Q: An arginine sits on a strand of the target, with another arginine and a glutamate on either side and a helix nearby. The protein is a DUF6894 domain-containing protein from Bradyrhizobium, and the binder is an antibody Fv.

Target: MSRFFFDLFFDRYVVLDPGGMLFEYPTSAAAAADELARHLLLMRSELRNSGSWIRVRDERRREVYRSSIDPDAAGGSTT

Starting design: VH: QVQLQQSGTELVMPGASVKMSCKASGYTFTDYDMHWVKQRPGQGLEWIGSIYPDDGDTSHNEKFKGKATLTVDESSSTAYMQLSSLTSEDSAVYFCSRDGYEGFAMDYWGQGTSVTVSS VL: DIVLTQSPAILSVSPGERVSFSCRASQNLYNLLHWYQQRTNESPRLIIKYANQLLSGIPSRFSGSGSGTDFTLSINSVESEDIADYYCQQGGGNPLTFGGGTKLELK

In silico complex, binder last:
């Protein structure tokens, strides 16, 4: 079990996760990040077309994974 | 410039131990985990383990627990790996590599240390 | 352990051909899959991170695609300097594991 933190990158702001959550594997934390990103997209209209993402980091500040909040609107993915 | 400079070729007897080094330069040694990777001739890559130089915390592939011991010397920015009870299966090139802190990708690699266990 | 299966073991090509390298994972990696190039007598070199992100200094003829369990590295026009072994590596579980590699050689 390791602690992972879910930070929100929005425009030029960062909202750091102060508490984190415990997961056994990086892929488990990645799954949680994708779920959070989907939830935030539904709940917060200001995140649409914003190029925002969730960064998963561990206790050593290692970036483990990124989940784009509006991936179809961001420039990183094309159809 | 990030560089990882490894110690030279080792020719050793079965049953002996060998300790190899990986000297880091061009970045803050204590900020990034160091990995060790085995490559037998003509074969693929096998992760041995890693060490966090700041506190000496280690993680091992279960296959290498008891075989490989990972240590660091912060004052010289050097990581070490000791292999014990050597057999012919330990004949390989051993790499150190830096964890790039991006998805556990290894962004810089040493040149490798060749170990040959003679009969 | 997460098993990465690379196929084929050997790719034989002429310069200018398009080639693709396959890496299949035994479980969902999301995009936690990285590619390395290793030329003869050299150390591995990270060329693609997170399935599809080229490292600085890697020629644009290289690309990566896929997610989950199926990943592909492609070279759209092979050059002689691309002759090497290619490995995938997962960052999604412990222990970290590599694929068995694919050797790219000239016909």
């Amino acid at each position: 079990m390791s602690r992972f933190f879910f930070d929100l990158f929005f425009d030029r702001y960062v909202v750091l996760d102060p508490g984190g959550m415990l997961f056994e594997y990086p892929t488990s934390a990645a799954a949680a990040a994708d779920e959070l990103a989907r939830h935030l997209l539904l709940m917060r209209s200001e995140l649409r077309n914003s190029g925002s993402w969730i960064r998963v980091r561990d206790e050593r500040r290692r970036e483990v994974y990124r989940s784009s909040i509006d991936p179809d609107a961001a420039g990183g993915s094309t159809t | 410039q990030v560089q990882l400079q490894q110690s030279g070729t080792e020719l050793v007897m079965p049953g002996a131990s060998v300790k190899m080094s990986c000297k880091a330069s061009g970045y803050t040694f204590t900020d990034y985990d160091m990995h060790w990777v085995k490559q037998r001739p003509g074969q693929g890559l096998e992760w041995i383990g890693s060490i966090y130089p700041d506190d000496g915390d280690t993680s091992h592939n279960e296959k290498f627990k008891g075989k490989a011991t990972l240590t660091v010397d912060e004052s010289s920015s050097t990581a070490y790996m000791q292999l014990s009870s050597l057999t012919s299966e330990d004949s390989a090139v051993y790499f150190c590599s830096r964890d790039g802190y991006e998805g556990f990708a290894m962004d810089y690699w040493g040149q490798g240390t060749s170990v040959t266990v003679s009969s | 352990d997460i098993v990465l299966t690379q196929s084929p073991a050997i790719l034989s090509v002429s310069p200018g051909e398009r080639v693709s390298f396959s890496c299949r994972a035994s479980q969902n990696l999301y995009n936690l899959l990285h590619w390395y190039q290793q030329r003869t007598n050299e150390s591995p070199r990270l060329i693609i991170k997170y399935a599809n992100q080229l490292l600085s200094g890697i020629p644009s003829r290289f690309s990566g695609s896929g997610s989950g369990t199926d990943f592909t590295l492609s070279i759209n026009s092979v050059e002689s300097e691309d002759i090497a072994d290619y490995y995938c590596q997962q960052g999604g579980g412990n222990p970290l594991t590599f694929g068995g590699g694919t050797k790219l050689e000239l016909k």

How should I read the answers?

A: All structures and binding changes are computed, with no measurement to confirm them. HC and LC mark the antibody's heavy and light chains, each numbered sequentially. Unmarked residues are the target's, including that arginine, Arg62. The incumbent is the best design so far.

Q: HC Tyr52 rests on Arg60. HC Tyr101, in CDR-H3, lies against Arg60 and Arg62 and hydrogen-bonds to Glu63, backbone to backbone. How would you classify binding with HC Tyr52 to Gln and HC Tyr101 to Thr?

A: Greatly decreased in the prediction, with no reliable pose. Losing both rings may leave the arginines unsupported.

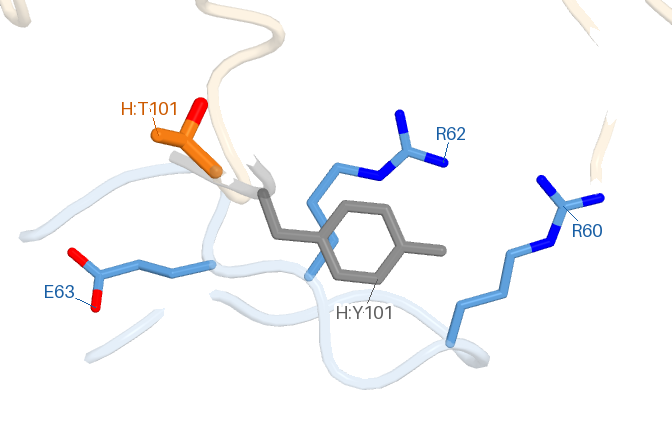
HC Tyr101 to Thr, overlaid on the earlier pose near Arg60, Arg62 and Glu63, with the old side chain gray, the new orange and the target blue. These views use one predicted model apiece and draw its polar contacts as dashes; the text follows the consensus of the predictions, so the two can differ.

Q: HC Phe104 nestles against Pro26, Arg62 and Val64. Does HC Phe104 to Ile bind more tightly or more loosely?

A: Far more loosely, the model predicts, and placement is uncertain. A branched side chain probably cannot replace the flat ring.

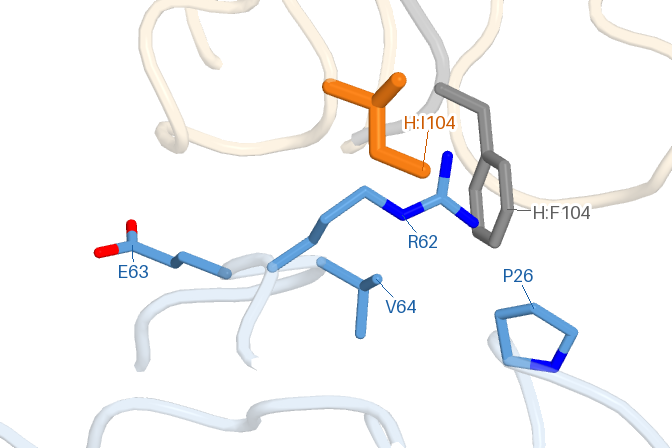
HC Phe104 to Ile, with Pro26, Arg62 and Val64.

Q: Take HC Tyr101 to Trp, beside the arginines, and LC Gly91 to Arg, where glycine grazes Pro26. Is affinity likely gained or lost?

A: A large loss is predicted, without a dependable pose. Both swaps add bulk, so either might crowd the interface.

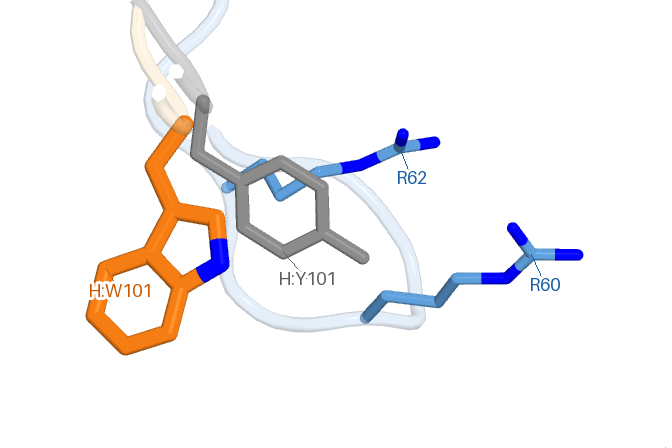
HC Tyr101 to Trp, with Arg60 and Arg62.

Q: LC Leu29, in CDR-L1, only brushes Thr27. Does LC Leu29 to Phe compromise recognition?

A: Yes, predicted binding weakens. The ring packs against Thr27, while LC Tyr50 gains a hydrogen bond to Glu63 and loses one to the Val64 backbone. These contacts don't clearly explain the decline.

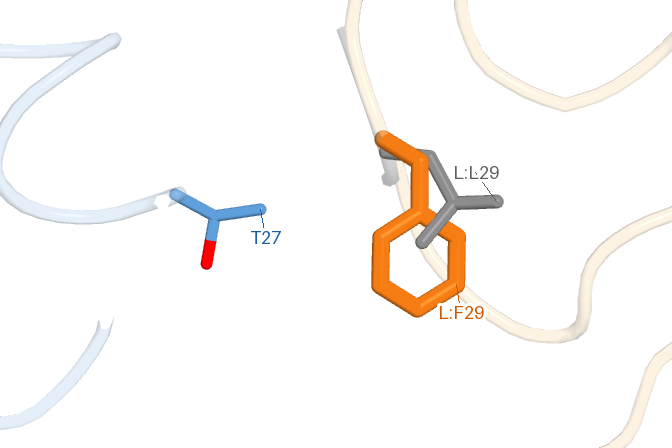
LC Leu29 to Phe, with Thr27.

Q: HC Asp57 salt-bridges Arg60, HC Phe104 meets Pro26, Arg62 and Val64, and LC Gly92 hydrogen-bonds to Thr27 through its backbone. Do HC Asp57 to Val, HC Phe104 to Leu and LC Gly92 to Leu together outperform the incumbent?

A: No, they are predicted to underperform badly, with no trustworthy pose. A charge, a ring and glycine's flexibility all go, and any could matter.

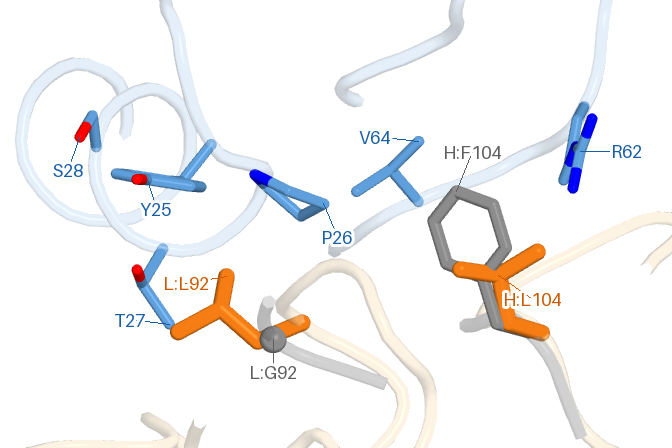
HC Phe104 to Leu and LC Gly92 to Leu, overlaid on the earlier pose near Pro26, Thr27, Arg62 and Val64.

Q: What is your estimate for HC Tyr52 to Phe, against Arg60, with HC Glu102 to Arg, where glutamate skims Arg62 and Glu63?

A: The pair likely impairs binding severely, and the model cannot settle on a pose. Added positive charge may repel the target's arginines, though the lost hydroxyl could contribute.

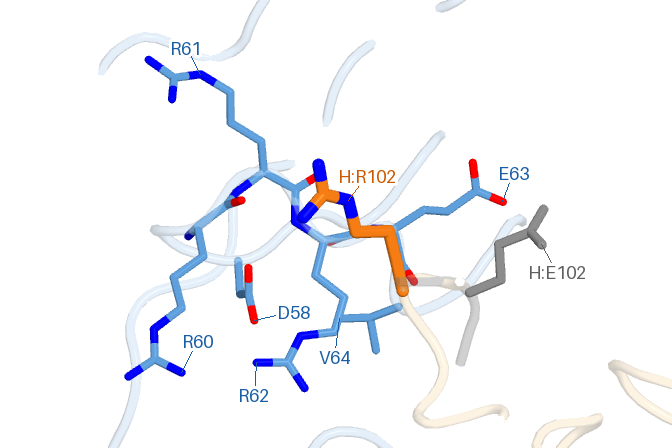
HC Glu102 to Arg, overlaid on the earlier pose near Arg60, Arg61, Arg62 and Glu63.

Q: LC Tyr30 covers Tyr65 and the helix at Thr27, Ala30 and Ala31. Classify LC Tyr30 to Gly together with HC Tyr101 to Asn, by the arginines.

A: Predicted binding is sharply decreased, and no convincing complex emerges. Glycine presumably leaves the helix bare, but its effect isn't isolated.

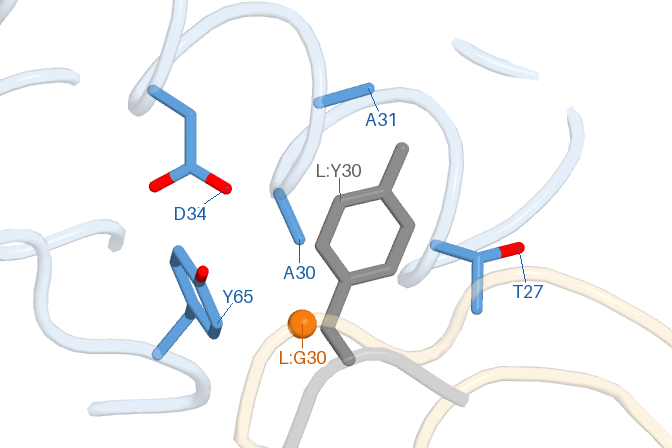
LC Tyr30 to Gly, with Thr27, Ala30, Ala31 and Tyr65.

Q: HC Asp33, in CDR-H1, forms salt bridges with Arg60 and Arg62, and LC Leu32 leans on Pro26. Is binding tighter or looser with HC Asp33 to Ile and LC Leu32 to Ile?

A: Much looser in the model, with the pose in doubt. Lost charge pairing or the altered shape beside Pro26 could be responsible.

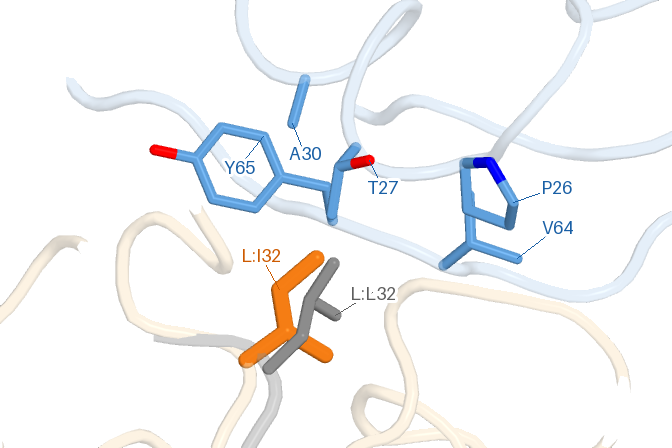
LC Leu32 to Ile, with Pro26, Thr27 and Val64.

Q: HC Phe104 and LC Leu32 both contact Pro26, while LC Gly93 just reaches it and Tyr25. Assess HC Phe104 to Thr, LC Leu32 to Phe and LC Gly93 to Ser.

A: They are expected to lose much affinity, and no firm pose appears. A new light-chain ring apparently fails to compensate for the missing heavy-chain one.

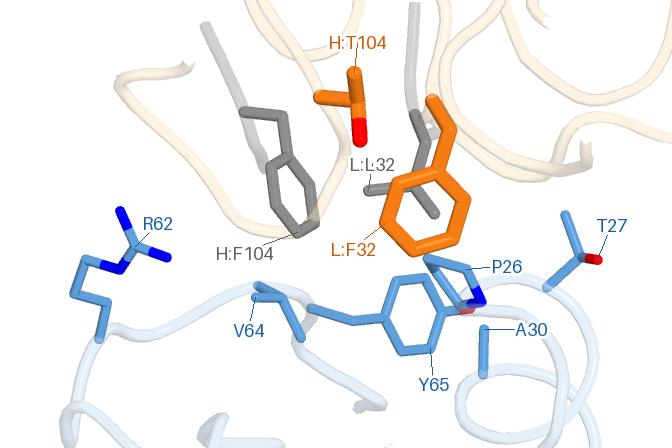
LC Leu32 to Phe and HC Phe104 to Thr, with Pro26, Arg62 and Val64.

Q: LC Leu29, Tyr30 and Gly92 all meet Thr27, by light touch, packing and hydrogen bonding respectively. Do LC Leu29 to Pro, LC Tyr30 to Phe and LC Gly92 to Arg compromise recognition?

A: Yes, heavily in the prediction, leaving placement unresolved. Proline may distort CDR-L1, or arginine may disturb the backbone's approach to Thr27.

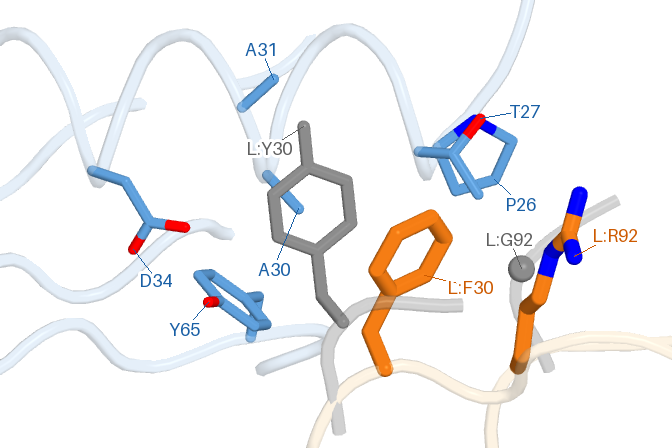
LC Tyr30 to Phe and LC Gly92 to Arg, with Thr27, Ala30, Ala31 and Tyr65.

Q: Does HC Asp33 to Thr alone, replacing the partner of Arg60 and Arg62, outperform the incumbent?

A: No, its predicted binding falls far short, without a credible pose. This incumbent seems to rely on those salt bridges.

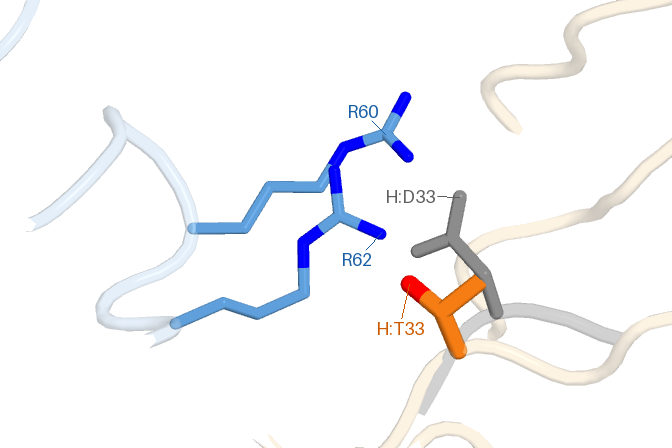
HC Asp33 to Thr, with Arg60 and Arg62.

Q: Consider the rings on the arginines, on Pro26 and Val64, and on the helix. What do you estimate for HC Tyr101 to Asp, HC Phe104 to Tyr and LC Tyr30 to Phe?

A: They likely improve binding, and this design becomes the incumbent. HC Asp101 lets go of Arg60 but retains Arg62 and the Glu63 backbone bond. HC Tyr104 keeps the ring's packing and adds a hydrogen bond to Asp58. LC Phe30 preserves the tyrosine's contacts, and LC Leu32 now also reaches Val64. The new hydrogen bond is a plausible cause, though no swap is isolated.

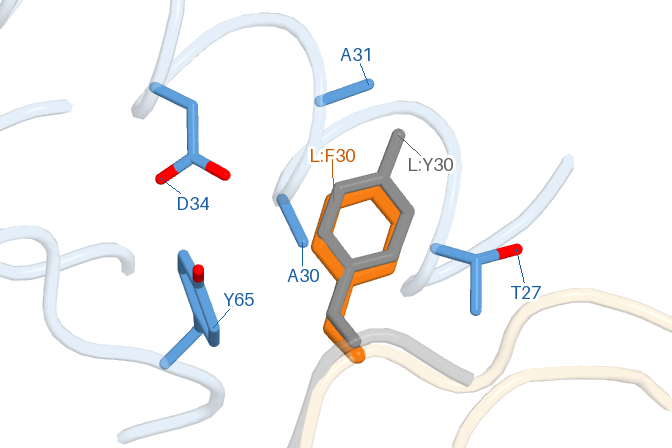
LC Tyr30 to Phe, with Thr27, Ala30, Ala31 and Tyr65.

Q: HC Asp33 still pairs with both arginines, and HC Glu102 grazes Glu63. Classify HC Asp33 to Lys with HC Glu102 to Ala.

A: Computed binding is greatly decreased, with no reliable placement. Removing two acids and adding a lysine probably suits this positive patch poorly.

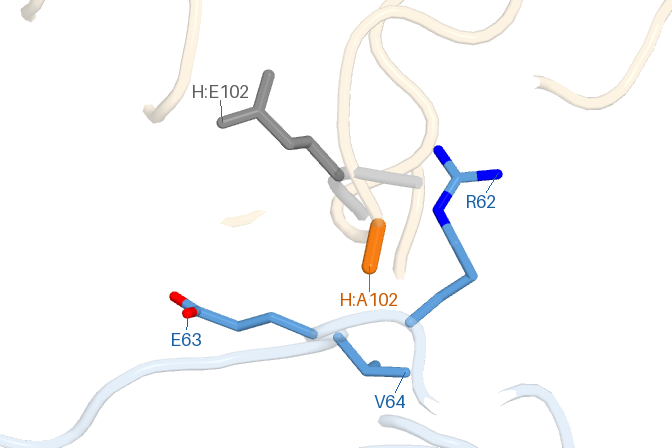
HC Glu102 to Ala, with Arg62, Glu63 and Val64.

Q: Is binding tighter or looser with HC Asp33 to Asn, at those salt bridges, and LC Gly92 to Trp, at the Thr27 hydrogen bonds?

A: Far looser, as predicted, and the pose is unclear. Asparagine lacks the charge, and tryptophan may not fit so near the helix.

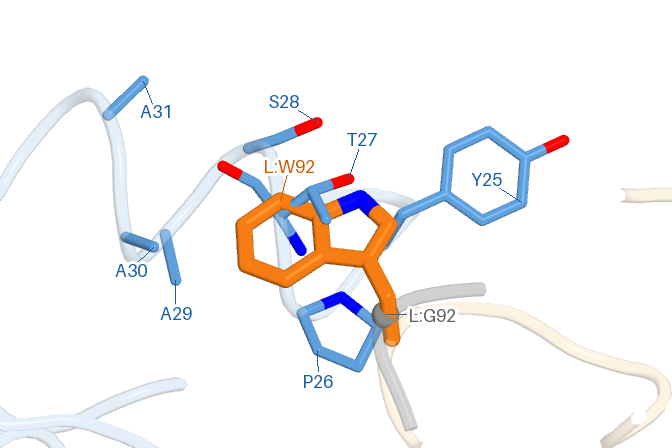
LC Gly92 to Trp, overlaid on the earlier pose near Pro26, Thr27 and Ser28.

Q: HC Asp101 lies against Arg62 and bonds to the Glu63 backbone. Is HC Asp101 to Arg likely to gain or lose affinity?

A: A gain is predicted, making it the incumbent. The arginine keeps both contacts and adds hydrogen bonds to the backbone of Arg60 and Arg61, although HC Asp99 stops packing against Arg62. Its reach to the backbone seems to outweigh the like charge of nearby Arg61.

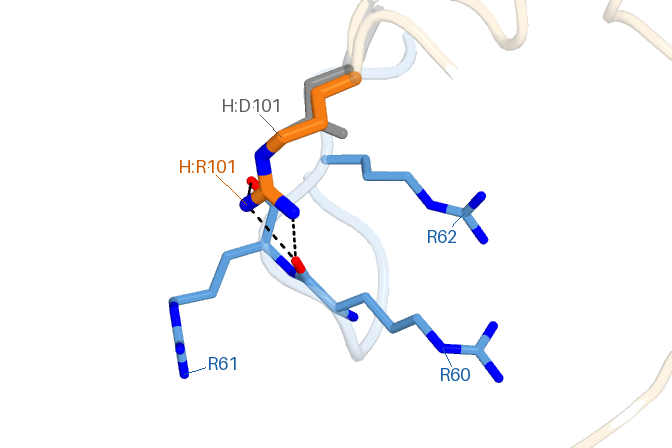
HC Asp101 to Arg, with Arg60, Arg61 and Arg62.

Q: HC Asp33 holds Arg60 and Arg62, HC Gly103 shares a backbone hydrogen bond with Glu63, and LC Asn94 brushes Tyr25. Do HC Asp33 to Tyr, HC Gly103 to His and LC Asn94 to Met compromise recognition?

A: Yes, severely in the model, which finds no secure pose. Bulk beside the strand or the lost acid might explain it.

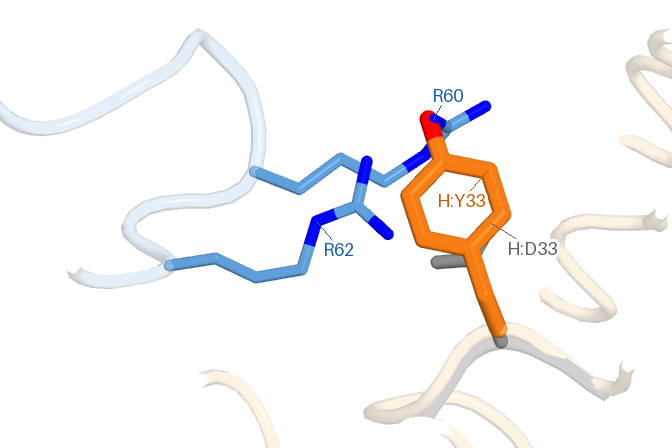
HC Asp33 to Tyr, overlaid on the earlier pose near Arg60 and Arg62.

Q: Does HC Asp33 to Thr, at the same salt bridges, outperform the incumbent when joined by LC Gly93 to Gln, where glycine skims Tyr25 and Pro26?

A: Yes, it is predicted to, and it becomes the incumbent. HC Thr33 only grazes Arg62, but new salt bridges join HC Asp31 to Arg61 and HC Asp55 to Arg60. LC Gln93 packs against Tyr25. HC Arg101 now lies along Arg61 and loses its Arg60 backbone bond. The substitute salt bridges may explain why threonine is tolerated here after faring so poorly alone in the starting design. Neither swap can be credited separately.

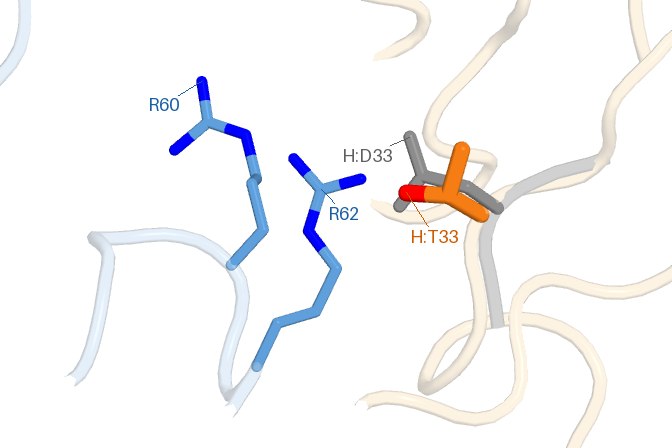
HC Asp33 to Thr, with Arg60 and Arg62.

Q: Which design is best overall?

A: That last one, predicted to bind far better than the start, with a confidently modelled interface. It carries HC Thr33, Arg101 and Tyr104, plus LC Phe30 and Gln93.

Final design: VH: QVQLQQSGTELVMPGASVKMSCKASGYTFTDYTMHWVKQRPGQGLEWIGSIYPDDGDTSHNEKFKGKATLTVDESSSTAYMQLSSLTSEDSAVYFCSRDGREGYAMDYWGQGTSVTVSS VL: DIVLTQSPAILSVSPGERVSFSCRASQNLFNLLHWYQQRTNESPRLIIKYANQLLSGIPSRFSGSGSGTDFTLSINSVESEDIADYYCQQGGQNPLTFGGGTKLELK

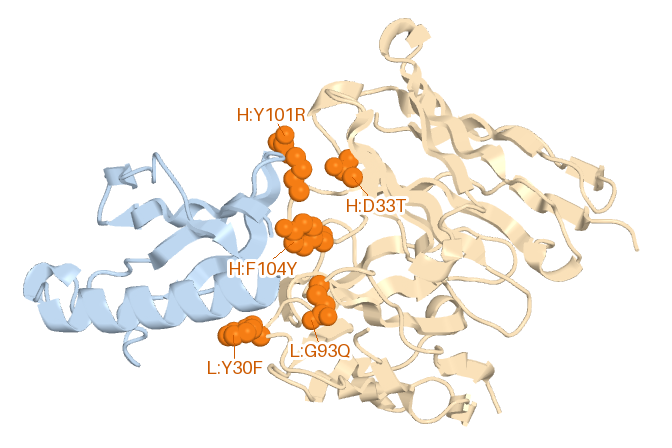
The final complex, with the target pale blue, the binder pale orange and side chains that differ from the start as orange spheres.

Q: What does this target want from a binder?

A: The predictions favor acids around Arg60, Arg61 and Arg62, finally supplied by HC Asp31, Asp55, Asp57 and Asp99, with HC Tyr52 against Arg60. They favor a ring at HC 104 over Pro26 and Val64, with tyrosine also reaching Asp58, and another at LC 30 against the helix. At HC 101, arginine is preferred to aspartate despite the neighboring charges, and glutamine at LC 93 offers contact with Tyr25.

The best designs keep HC Gly103 and LC Gly92, whose backbones bond to Glu63 and Thr27, although replacements appear only alongside other swaps. The predictions argue against nonaromatic residues at HC 104, phenylalanine at LC 29, and removing HC Asp33 unless other acids take over its role.